Engineer: The target is a helix-turn-helix transcriptional regulator from Candidatus Saccharibacteria.

Target sequence: MTRTAHKRSACPISYSLDLFGDKWTLLIMRDVLLFGRCYFREFARDERIASNILADRLARLESAGLLDKQRDPLQGNQYIYSPTDSSWQLLPLLVELLFWGACADPHAAVSDDYRTTIAQEKDLLKQEIMLAAKTGTFVDYYHNTMGIQG

Starting nanobody, numbered sequentially like the target: QVQLQESGGGLVQPGGSLRLSCAASGDSGELVSMGWYRQAPGHQRELVAVKFALLFILYTESVKGRFTISRDNARKMVYLQMNSLKPEDTAVYYCNAGSLPFEGGRLDVYEYWGQGTQVTVSS

Analyst: The structures and binding effects here are model predictions, so experiments might show something different.

Engineer: Take the claim that a nanobody with V32I, S33G, I57T and V109A binds about as well as the starting design. True or false?

Analyst: False; it is predicted to bind worse. In CDR1, I32 keeps valine's contacts with target Q127, E128 and L131, and position 33 still only grazes L131. T57 gives up a faint contact with target N144. In CDR3, A109 still reaches target K134 but loses L131. That lost hydrophobic contact may matter, though the mutations can't be judged separately.

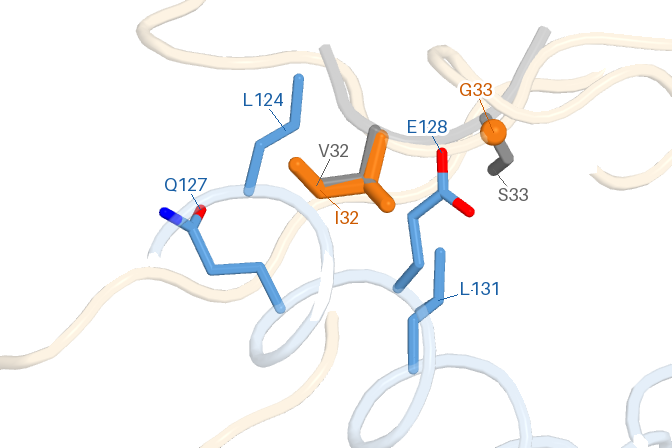
V32I and S33G near target L124, Q127, E128 and L131, with old side chains gray, new ones orange and target residues blue. The close-ups each come from a single predicted structure, whose polar contacts are dashed; the text goes by what most predictions agree on, which may be fewer bonds.

Engineer: Does combining F52M, L54R, L55R and F56P improve binding?

Analyst: No, predicted binding is far worse, with no reliable placement on the target. In the working design's CDR2, F52 lies against target E128, L131, A132 and Y141, L54 against E121, L124, L125 and E128, and F56 against D140, Y141, N144 and T145. L55 only brushes E128. Arginines and a proline probably suit this partly hydrophobic surface poorly, despite its acidic residues.

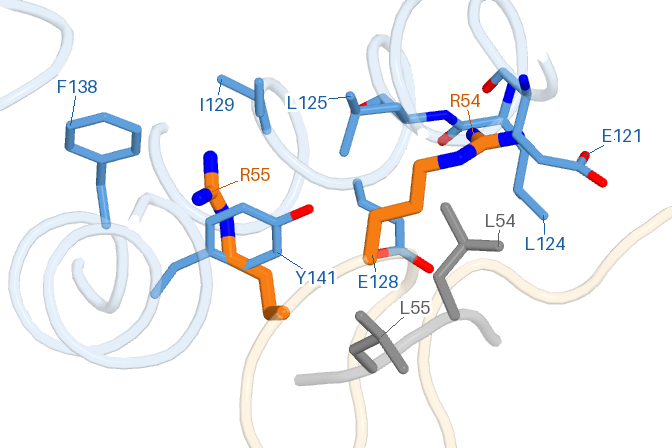
L54R and L55R laid onto the earlier design's pose, near target L124, L125, E128 and Y141.

Engineer: How does F52R, L54Y, F56R and L107Y stack up against the working design?

Analyst: Far behind it in the predictions, again without a trustworthy complex. Both CDR2 phenylalanines touching target Y141 become charged. Tyrosines replace L54 and CDR3's L107, which rests on target L91, M130 and K134. Added charge and bulk could both interfere.

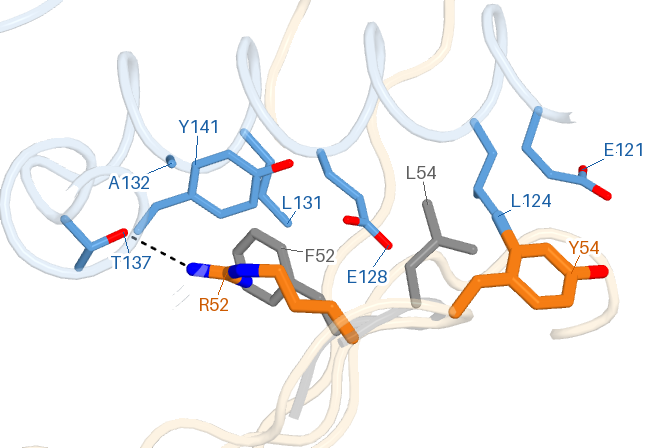
F52R and L54Y near target L124, E128, L131 and Y141.

Engineer: True or false: V32T, F52V, A53P and L100F would outperform the working design.

Analyst: False, it is expected to underperform badly, and its position is uncertain. The binder's A53 touches target L124 and makes a backbone hydrogen bond to E128, which proline, lacking an amide hydrogen, might disrupt. V32, F52 and L100 all meet target L131, so that patch also faces a more polar, a smaller and a bulkier partner at once.

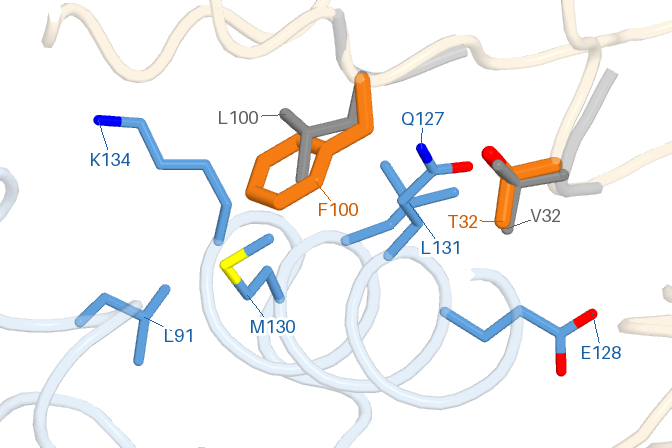
L100F and V32T near target Q127, E128, M130 and L131.

Engineer: How would binding shift with S33Y, A53G, F56N and L107A?

Analyst: It would likely weaken sharply, and no dependable pose emerges. The variant removes F56's ring from beside target Y141 and most of L107's side chain from beside M130. Losing that hydrophobic surface is a plausible cause, but a more flexible G53 or a bulky Y33 near target L131 could contribute.

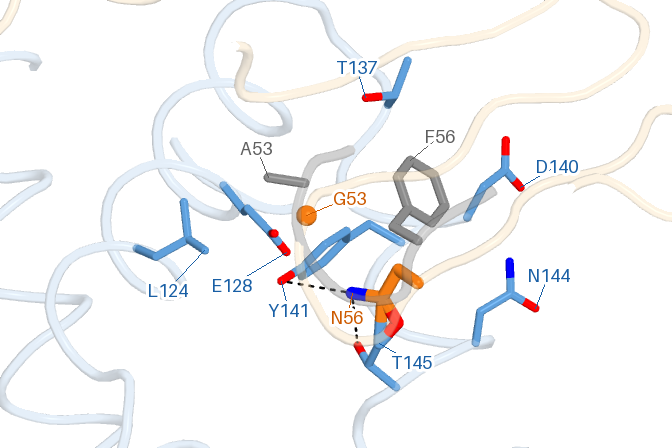
F56N and A53G near target L124, E128, Y141 and N144.

Engineer: Suppose I claim that F52G alone binds about as well as the working design.

Analyst: False; the prediction is worse. Glycine loses the ring's contacts with target L131, A132 and Y141 and only skims E128. The binder's L55 gains target Y114, T145 and a backbone hydrogen bond to E128, while F56 loses N144. With these neighbours, the gains apparently don't make up for the ring.

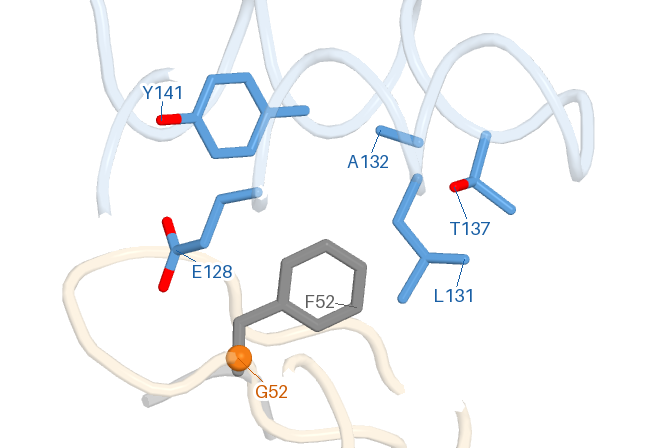
F52G near target E128, L131, A132 and Y141.

Engineer: Does F102W improve binding?

Analyst: No, it is predicted to be roughly neutral. Either ring at this CDR3 position rests on target P92, and the binder's L55 picks up T145. The larger ring finds no new partner, so the working design stays unchanged.

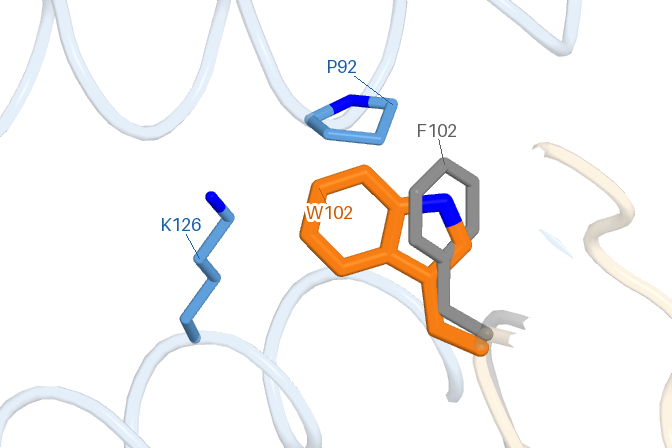
F102W near target P92 and K126.

Engineer: How does F52L compare with the working design?

Analyst: It falls behind in predicted binding. Leucine keeps target E128 and Y141 but loses L131 and A132. In this version of the loop, hydrophobic character alone seems insufficient to replace phenylalanine's reach.

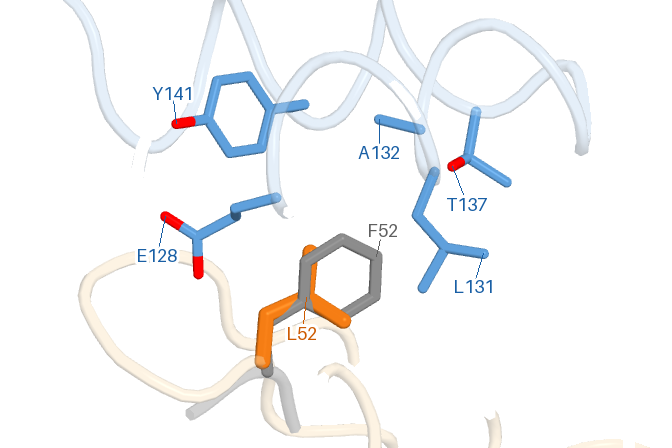
F52L near target E128, L131, A132 and Y141.

Engineer: True or false: L54V, L55I, F102W and R106K would outperform the working design.

Analyst: True, it is predicted to bind better, and it becomes the working design. V54 keeps target E121, L124, L125 and its backbone hydrogen bond to E128. Where L55 only brushed E128, I55 bonds to it through the backbone and meets Y141 and T145. The binder's F56 also gains a backbone bond to E128, while A53 loses its own and F52 loses Y141. W102 stays on target P92, and position 106 has no lasting contact either way. Since F102W alone is neutral, a better-seated CDR2 is a reasonable but unisolated explanation.

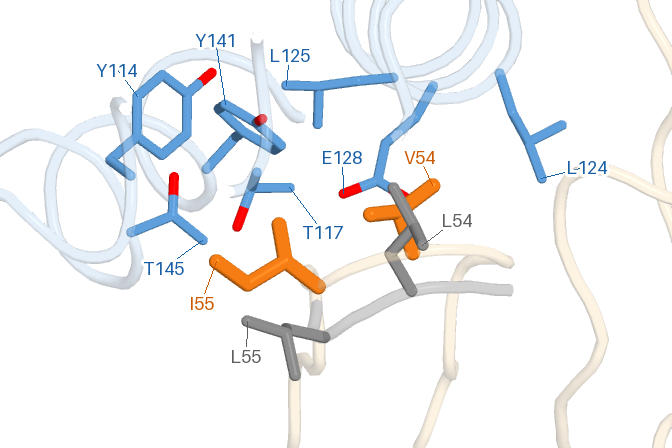
L54V and L55I near target L124, L125, E128, Y141 and T145.

Engineer: How would binding shift with E30N, F52G, G98L and E103R?

Analyst: It would probably strengthen, and all four mutations carry forward. L98 in CDR3 sits against target L131, which glycine hardly reached, while G52 gives up L131 and A132. N30 loses target L124, and position 103 stays clear of the target. The binder's A53 regains its bond to E128, and W102 reaches Q89, though V32, V54 and I55 each shed contact. F52G hurts alone in the starting design, so context seems to matter. Perhaps L98 takes over covering L131, or the altered CDR2 needs the ring less.

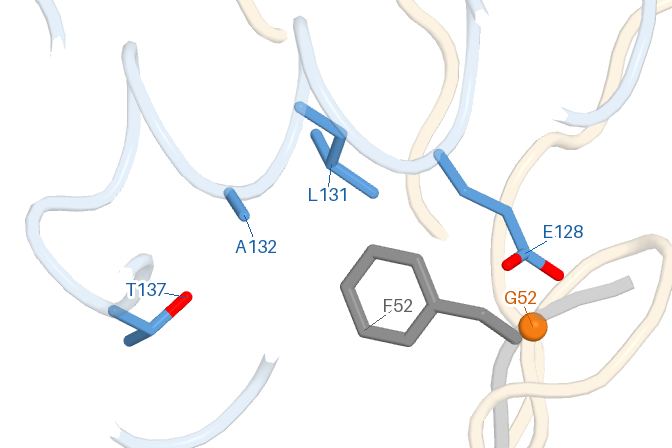
F52G near target E128, L131, A132 and T137.

Engineer: My claim is that I55H, I57Q, L98Y and L107D ties with the working design. True or false?

Analyst: False; it is predicted to be far worse, with no credible binding arrangement. Histidine replaces I55 beside target T145, tyrosine replaces L98 on L131, and aspartate replaces L107 on M130 and K134. I57 is peripheral. Although aspartate could pair with lysine, these sites probably favor nonpolar side chains.

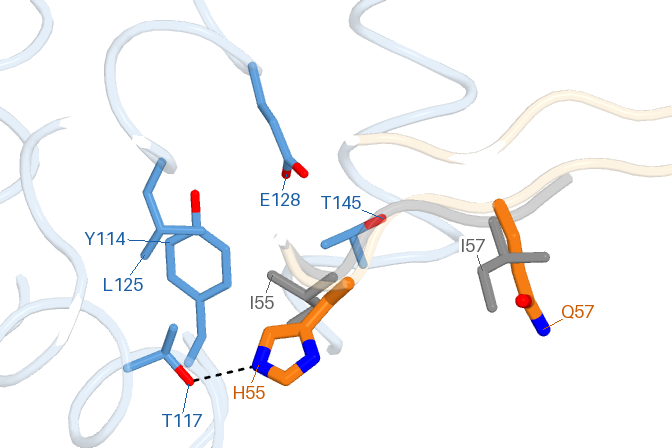
I55H and I57Q near target Y114, L125, E128 and T145.

Engineer: Does I57T by itself improve binding?

Analyst: No, the modelled binding is about the same. Isoleucine only grazes target N144, and threonine makes no consistent contact, so little appears to be at stake. The working design keeps I57.

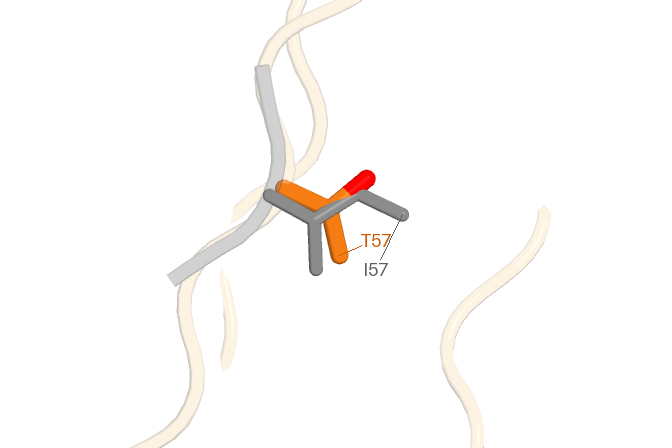
I57T, with no target residue close enough to be drawn.

Engineer: Where does L100I stand against the working design?

Analyst: Behind it, by prediction. Both side chains touch target M130, L131 and K134, so those contacts don't explain the drop. Elsewhere, the binder's F56 loses its backbone bond to E128 and K106 loses a salt bridge with target D85, while V32, I55 and L107 gain contacts. Branching nearer the backbone may subtly change how the binder sits.

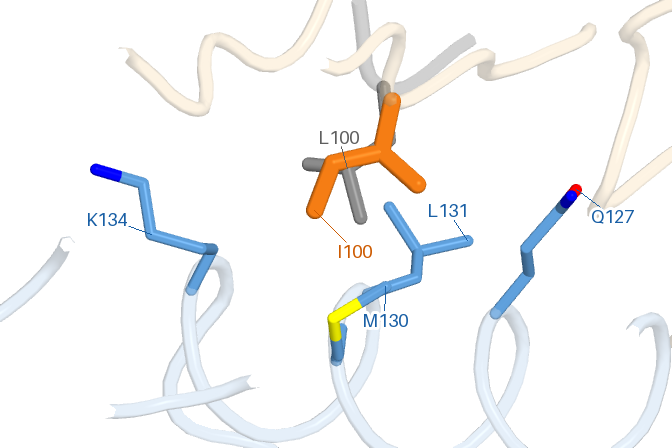
L100I near target Q127, M130, L131 and K134.

Engineer: True or false: G52P, I55M, I57P and L58M would outperform the working design.

Analyst: False, it is expected to underperform. P52, M55 and M58 all reach target Y141, and M55 trades T145 for contacts including L125 and M146. P57 stays off the target. However, the binder's F56 loses N144 and its backbone bond to E128, and L100 loses K134. The prolines may constrain CDR2 unfavorably despite the new contacts.

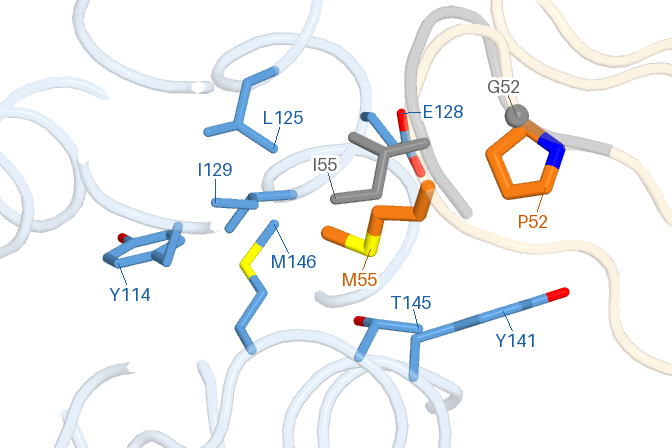
I55M and G52P near target L125, E128, Y141 and M146.

Engineer: What would happen to binding with F56R, I57V, L98S and L100G?

Analyst: It would likely weaken greatly, and the binder has no well-defined placement. Besides changing peripheral I57, this takes F56's ring from target Y141, N144 and T145 and strips both L98 and L100 from target L131. Depleting both loops of hydrophobic contact probably explains it.

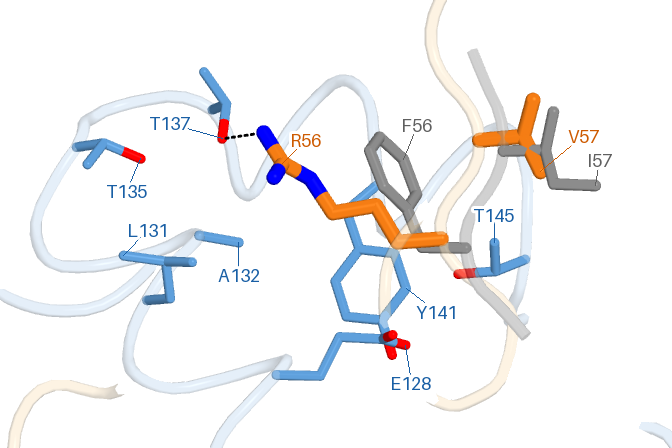
F56R and I57V near target E128, L131, Y141 and T145.

Engineer: I claim that Y110D and the working design bind about equally. True or false?

Analyst: False; the variant is predicted to bind better and becomes the working design. Neither residue at this CDR3 position makes lasting contact with the target, and the binder's K106 loses its salt bridge to target D85. The contacts don't explain the gain.

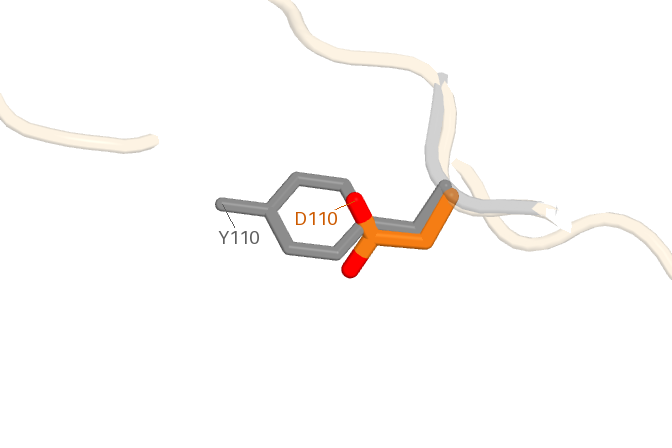
Y110D, with no target residue close enough to be drawn.

Engineer: Which design comes out best overall?

Analyst: That one, with E30N, F52G, L54V, L55I, G98L, F102W, E103R, R106K and Y110D. Its predicted binding is far better than the start's, and its interface is modelled with confidence.

Final nanobody: QVQLQESGGGLVQPGGSLRLSCAASGDSGNLVSMGWYRQAPGHQRELVAVKGAVIFILYTESVKGRFTISRDNARKMVYLQMNSLKPEDTAVYYCNALSLPWRGGKLDVDEYWGQGTQVTVSS

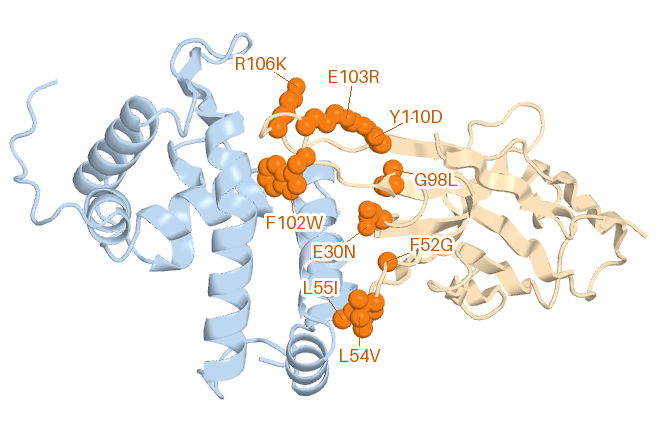
The final complex, target pale blue and binder pale orange, with side chains that differ from the start as orange spheres.

Engineer: So what does this target want from a binder?

Analyst: The predictions favor hydrophobic contact along its helices, plus backbone hydrogen bonds. Target E128 bonds to the CDR2 backbone from A53 through F56. The favored side chains there are compact A53 and V54 against target L124, I55 against Y114 and T145, and aromatic F56 against Y141, N144 and T145.

Target L131 is covered by the binder's aliphatic V32, L98, L100 and V109, with leucine preferred over isoleucine at 100. The binder's L107 lies on target M130 and bonds through its backbone to K134. An aromatic ring at binder position 102 covers target P92, and G105 adds a backbone bond to Q89.

The predictions disfavor combinations that put charges or prolines into the CDR2 contact stretch or strip away F56, L100 or L107, although those grouped changes can't assign individual blame. Shrinking F52 is unfavorable alone in the starting design, and glycine succeeds there only alongside other mutations, including G98L. At the edges, position 57 tolerates threonine, and position 110 favors aspartate over tyrosine without a direct contact to explain it.